Tuning a minibinder against Clostridium SecB

The starting design was a 90-residue minibinder that sat against the protein-export chaperone SecB from Clostridium. Its third strand paired with a target strand, its first helix lay across nearby charged side chains, and a loop and its fourth strand reached toward the target's C-terminal stretch.

Target sequence: MKNSVLQFANPTLTELKYKVNKNFNSEGPIKLKIRLETRVNKCNENNSAIVEVRLKVFSKKEFEEAPFYIHVSMQGEFRWENDIDNKVLEKLLKSNAPSIILSYLRPYVSTLTTGSGFDPLILPLLDLTENEVIYDESLK

Starting binder sequence: MKAYKFKIENSDGEEYDVYVVVDSDDIEVKELRDLAAEHVEDEIPDGLSRFNVVIDGKPVRIKAVSSDKDKVEKALEELKKEEDIEEIEV

A model of the two together, with the target as the first chain:
Amino acid sequence: MKNSVLQFANPTLTELKYKVNKNFNSEGPIKLKIRLETRVNKCNENNSAIVEVRLKVFSKKEFEEAPFYIHVSMQGEFRWENDIDNKVLEKLLKSNAPSIILSYLRPYVSTLTTGSGFDPLILPLLDLTENEVIYDESLK
Amino acid sequence: MKAYKFKIENSDGEEYDVYVVVDSDDIEVKELRDLAAEHVEDEIPDGLSRFNVVIDGKPVRIKAVSSDKDKVEKALEELKKEEDIEEIEV
Repeated sequence: MKNSVLQFANPTLTELKYKVNKNFNSEGPIKLKIRLETRVNKCNENNSAIVEVRLKVFSKKEFEEAPFYIHVSMQGEFRWENDIDNKVLEKLLKSNAPSIILSYLRPYVSTLTTGSGFDPLILPLLDLTENEVIYDESLK
Repeated sequence: MKAYKFKIENSDGEEYDVYVVVDSDDIEVKELRDLAAEHVEDEIPDGLSRFNVVIDGKPVRIKAVSSDKDKVEKALEELKKEEDIEEIEV
């Protein structure tokens, strides 16, 4: 077994907002709306980055027509070795890093919905190869 | 890829502009306007953001969104190196 070129540490939940719509009573299938925002603060001096993923399942404005809203955010630290190709690093931070953080967010989403009497919400697997990221120097 | 300019009225009746660049023809203009306005209201004004939306399993990529015209214009210059962008004022 050999370590990945990208290492992960310190997963930290930074926001959790959840509210059930007690007036929701739709009988039909629910059109799921998921917003995913990825922010990166890269420090080349330390070969590290802080990556934050902000996940919203339904917005507060959509809540009136939705069974709930779930807004969760998590950040983590990623590290790499000096000899990494810069194009490979960009791809890892754009796709692999947010995918790893999203995997830690999945149990919050499923547990919150199950605990509220819904079938557990299993987020679809997302192809993040073309994920949009924003570089945010304020993220620490 | 399309770039939109929307006029948005906040809860105080003040009008402001929201600029958004989207990579999809599948989203309705009204829905895009609502997404963009809500995102700007949730963030500190004048910020630039990029995010993905998945609506009923279909991805919509928001390549840039801001109430700050200069930030979106800078993002547009970078994106135009990759493909044509149709600019739409609504």

All structures and binding outcomes here were computed, and none was measured. Each mutant was built on the running best and compared with it.

K63G removed the side chain of binder Lys63, in strand 4, which rested against target Glu132 and formed a salt bridge with it. Compared with the running best, the mutant showed a large loss of predicted affinity. No reliable complex emerged. Glycine cannot make that charge pair and also tends to destabilize strands, so either effect could have contributed.

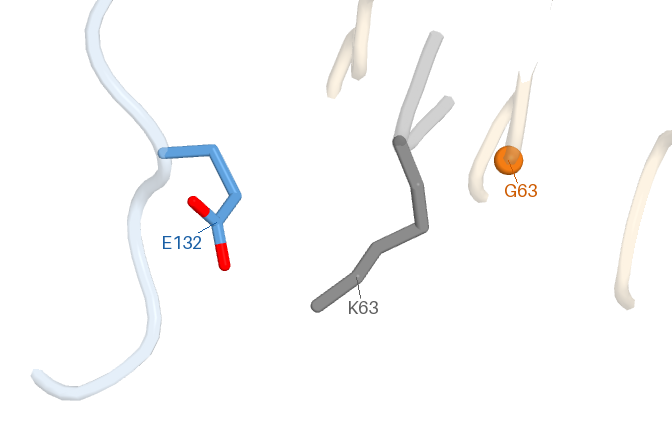
K63G near target Glu132, with the old side chain in gray, the new one in orange and target residues in blue. Only one of the repeated predictions is pictured each time, with dashes for its possible hydrogen bonds; a bond that most other predictions lack is treated as absent in the text.

E43Q neutralized binder Glu43, a loop residue close to the like-charged target Glu37. This variant was predicted to bind about as tightly as the running best. Gln43 only grazed that glutamate, and binder Glu38 gained a salt bridge to target Lys56. The apparent repulsion had probably cost little.

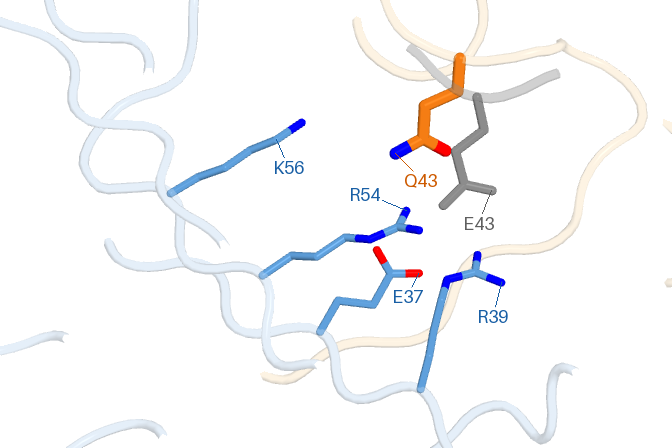
E43Q with target Glu37, Arg39, Arg54 and Lys56.

D56L replaced binder Asp56, in the loop after strand 3, which lay against target Lys31 and shared a backbone hydrogen bond with target Leu32. The computed verdict was weaker binding, and the binder could not be placed with confidence. Leucine may have suited this turn, and the neighboring lysine, less well than a small acidic residue.

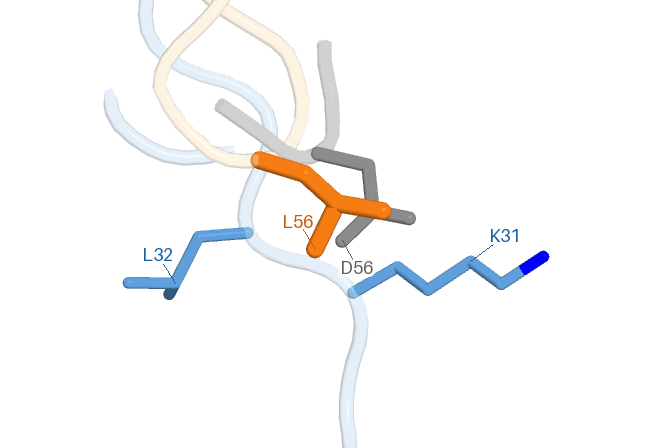
D56L with target Lys31 and Leu32.

I62R put a long, charged side chain at binder Ile62, in strand 4, which only brushed target Glu132. Predicted affinity fell far below that of the running best, with no dependable binding pose. So marginal a contact did not explain the loss, though the isoleucine may have supported the binder's own fold.

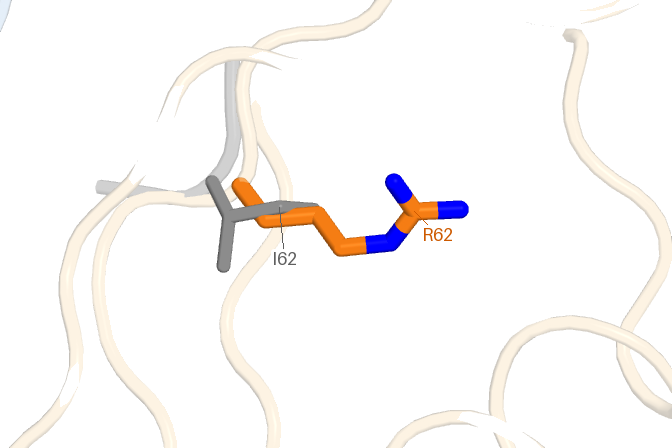
I62R, with no target residue close enough to be drawn.

E38R reversed the charge of binder Glu38 in helix 1. The glutamate formed a salt bridge with target Arg35, hydrogen bonded to target Ser59, and leaned on that serine and target Lys61. The mutant was expected to bind far less tightly, and its placement was uncertain. An arginine among these positive side chains likely turned attraction into repulsion.

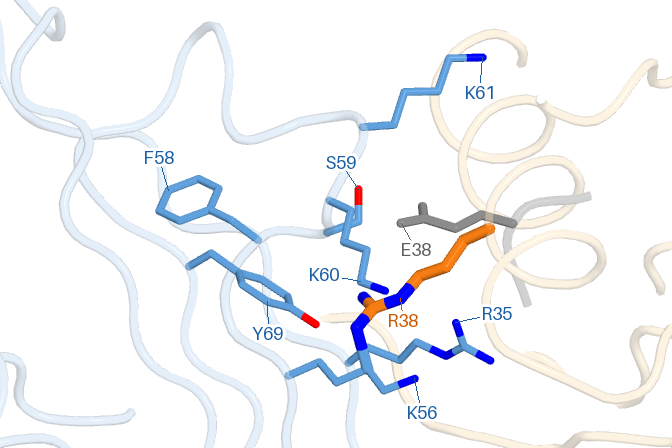
E38R with nearby target residues, including Arg35, Lys56, Ser59 and Lys61.

L48H swapped binder Leu48, a loop residue nestled against target Ile134, for histidine. The modelled result was impaired binding, without a trustworthy arrangement of the two chains. A polar ring was probably a poorer fit than leucine in this hydrophobic spot.

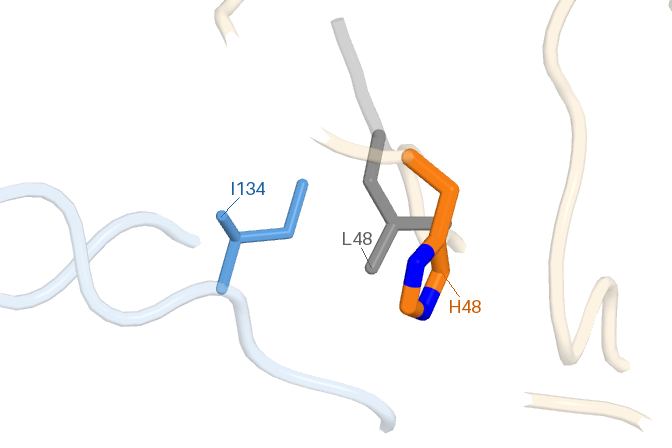
L48H with target Ile134.

I55Y enlarged binder Ile55, in strand 3, which lay along target Lys33. Predicted affinity was essentially unchanged. Tyr55 made no consistent target contact, while binder Asp56 gained a salt bridge to target Lys31 and lost its backbone bond to target Leu32. Either these shifts offset each other or the isoleucine's contact mattered little.

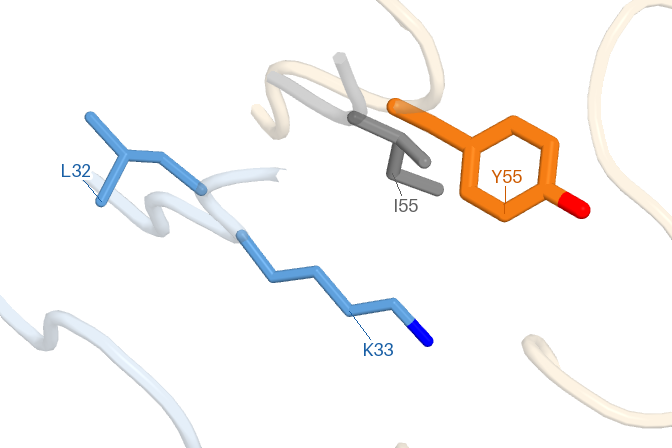
I55Y with target Leu32 and Lys33.

V53F placed an aromatic ring at binder Val53, in strand 3, which touched target Arg35. This variant was predicted to bind far more tightly and became the running best. Phe53 lay against both target Lys33 and Arg35. Binder Val54 also reached target Leu126, while binder Ile55 lost contact with target Lys33. Lysine and arginine have long hydrocarbon stems and can interact favorably with aromatic faces, so the ring probably covered a surface that valine was too small to span.

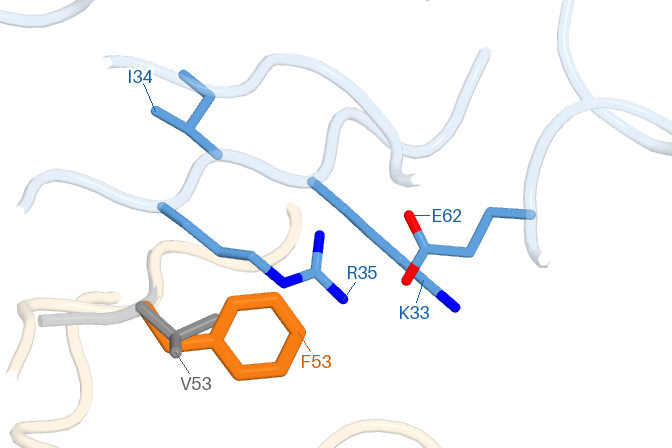
V53F with target Lys33, Ile34, Arg35 and Glu62.

L48E, made with Phe53 in place, introduced a charge at binder Leu48, whose backbone now hydrogen bonded to target Arg39. The computed verdict was much weaker binding, and no convincing pose was found. Glutamate could in principle have kept a backbone bond. Together with L48H, this suggested a need for a nonpolar side chain, whether against the target or to shape the loop.

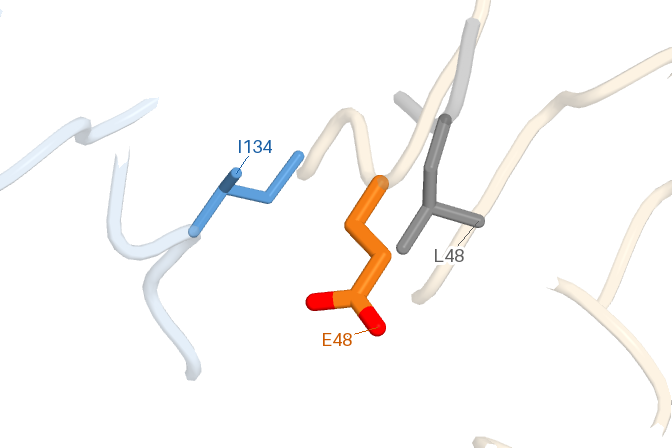
L48E laid onto the earlier design's pose, with target Ile134.

E41D shortened binder Glu41, in helix 1, which had no lasting contact with the target. The mutant showed a gain in predicted affinity, and the change was carried forward. Asp41 sat against target Lys61 and formed a salt bridge with it, and binder Ile55 regained its contact with target Lys33. Since the charge was the same, the shorter side chain probably positioned it better.

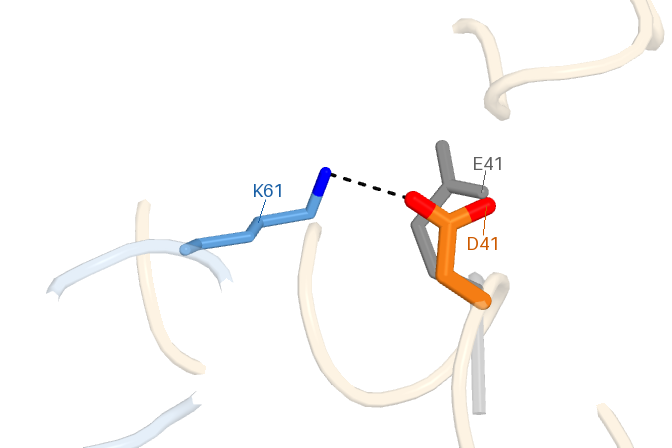
E41D with target Lys61.

P59I replaced binder Pro59, in strand 4, which likewise made no stable target contact. This variant was expected to bind more tightly and became the running best, alongside Phe53 and Asp41. Ile59 met target Leu126, and binder Val54 added side-chain contact with target Ile34, although binder Asp56 lost its hold on target Lys31 and Leu32. The likely benefit was a larger hydrophobic cluster, perhaps helped by isoleucine's preference for strands.

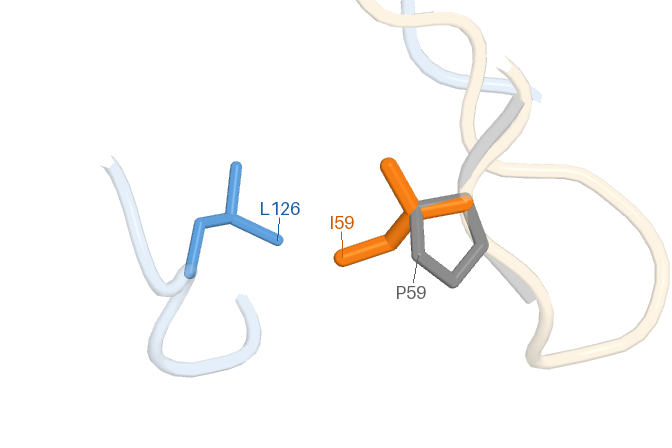
P59I with target Leu126.

R61V changed binder Arg61, in strand 4, which had begun with a salt bridge to target Glu130 but now only skimmed it. The modelled result was a large impairment. Val61 made glancing contact with target Glu130 and Glu132. Binder Asp56 returned to target Lys31, but binder Arg50 lost a hydrogen bond to the backbone of target Val133, and binder Glu43 moved away from target Glu37 and lost a salt bridge with target Lys56. Positive charge may have mattered near this acidic loop even without a close pairing.

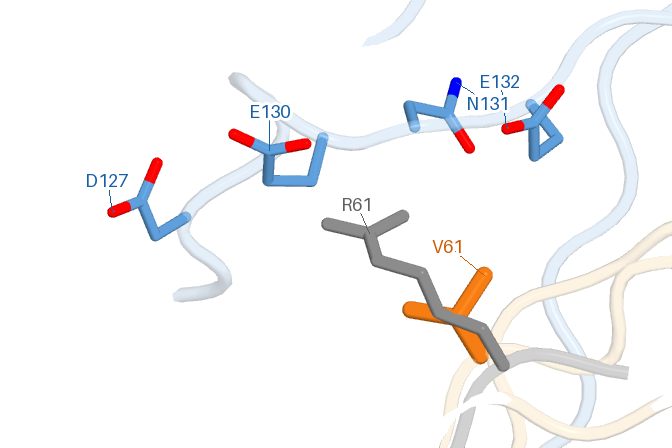
R61V with target Asp127, Glu130, Asn131 and Glu132.

E43D shortened binder Glu43, which in the running best sat near target Glu37 and paired with target Lys56. Predicted affinity stayed about the same. Asp43 made no persistent contact, shedding both an attraction and a repulsion. As with E43Q, the position appeared to contribute little overall.

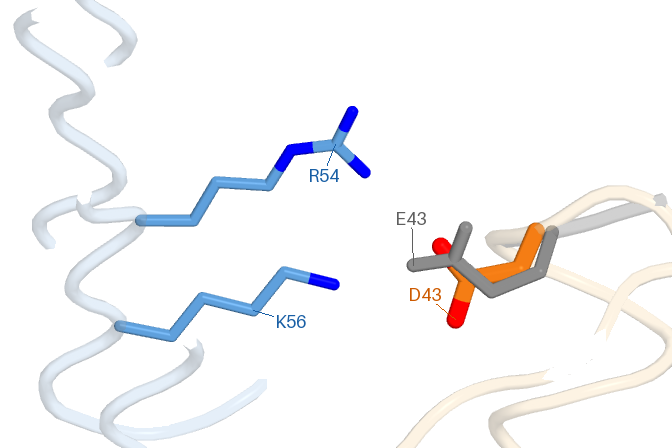
E43D with target Arg54 and Lys56.

I55V trimmed binder Ile55, still resting on target Lys33. This variant was predicted to bind about as tightly as the running best. Valine kept the contact, and given the similar outcome with tyrosine, size seemed unimportant here.

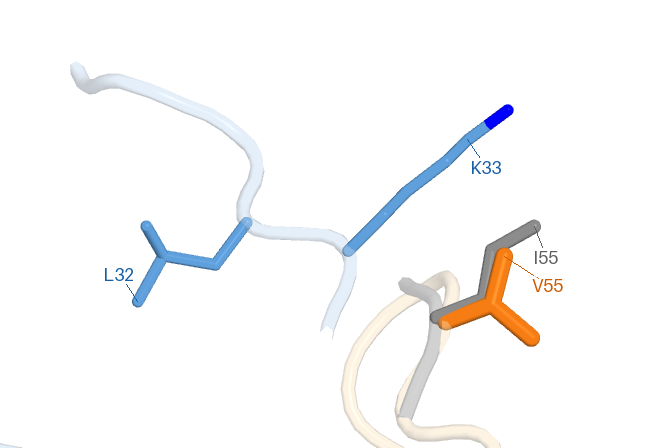
I55V with target Leu32 and Lys33.

N52M replaced binder Asn52, in strand 3, which hydrogen bonded to target Asn131 and paired through its backbone with target Leu36. The computed verdict was no real change. Met52 retained the backbone pairing and lay against target Asn131, so that contact may have made up for the lost hydrogen bond.

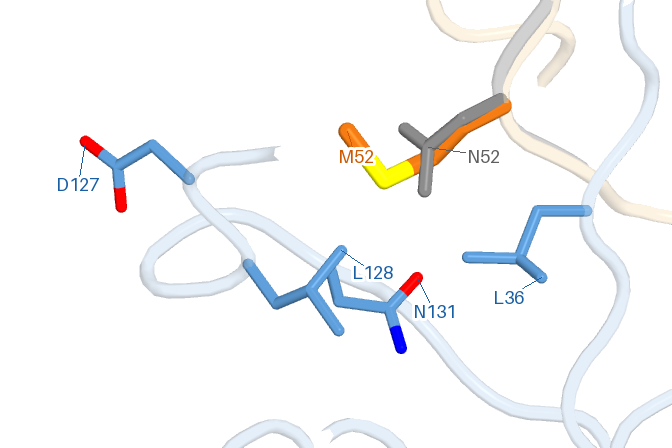
N52M with target Leu36, Asp127, Leu128 and Asn131.

D42E lengthened binder Asp42, in helix 1, by then only in slight contact with target Lys56. Predicted affinity was again comparable to the running best. Glu42 formed a salt bridge with that lysine, touched target Lys60 and hydrogen bonded to its backbone. Binder Glu43 moved away from target Glu37, but binder Val54 lost target Leu126. The new polar contacts may have merely balanced the lost hydrophobic one.

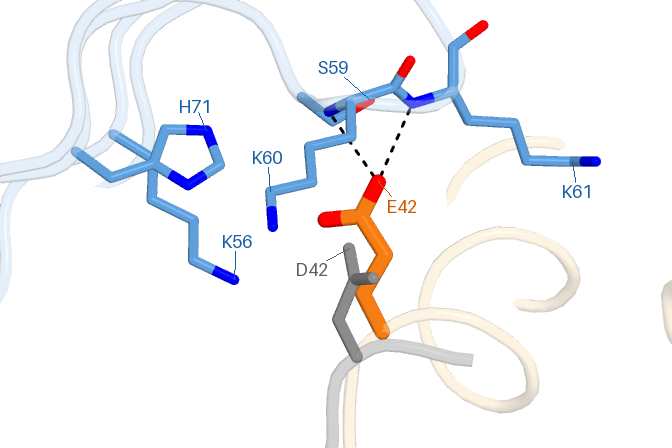
D42E with target Lys56, Ser59, Lys60, Lys61 and His71.

The best design overall carried V53F, E41D and P59I. It had a confidently modelled interface and was predicted to bind far better than the start.

Final binder sequence: MKAYKFKIENSDGEEYDVYVVVDSDDIEVKELRDLAAEHVDDEIPDGLSRFNFVIDGKIVRIKAVSSDKDKVEKALEELKKEEDIEEIEV

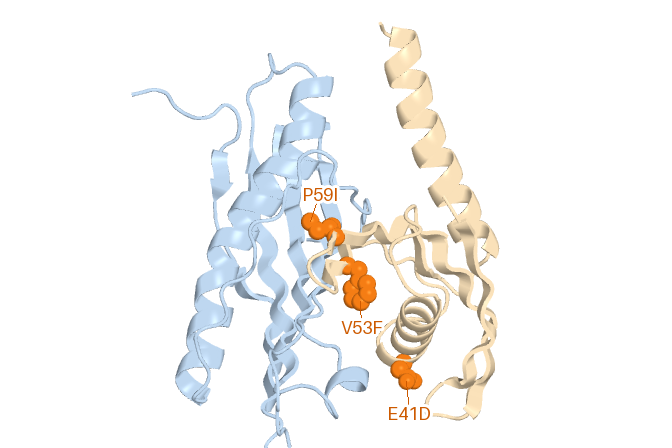
The final complex, with the target in pale blue, the binder in pale orange and the side chains that differ from the start as orange spheres.

For this target, the predictions favored a strand pairing, from binder Asn52 and Val54 to target Leu36 and Ile34, with well-matched side chains around it. They favored an aromatic ring at binder position 53 over target Lys33 and Arg35, and a branched hydrophobic residue at binder position 59 against target Leu126. They also favored matching charges on both flanks, with binder Glu38 and Asp41 facing target Arg35 and Lys61, and binder Arg61 and Lys63 near target Glu130 and Glu132.

Binder positions 42, 43, 52 and 55 tolerated the changes tried, and an extra salt bridge did not guarantee a predicted gain. The models argued against positive charge at binder position 38, stripping the basic side chains from 61 or 63, polar residues at 48, leucine at 56 and arginine at 62.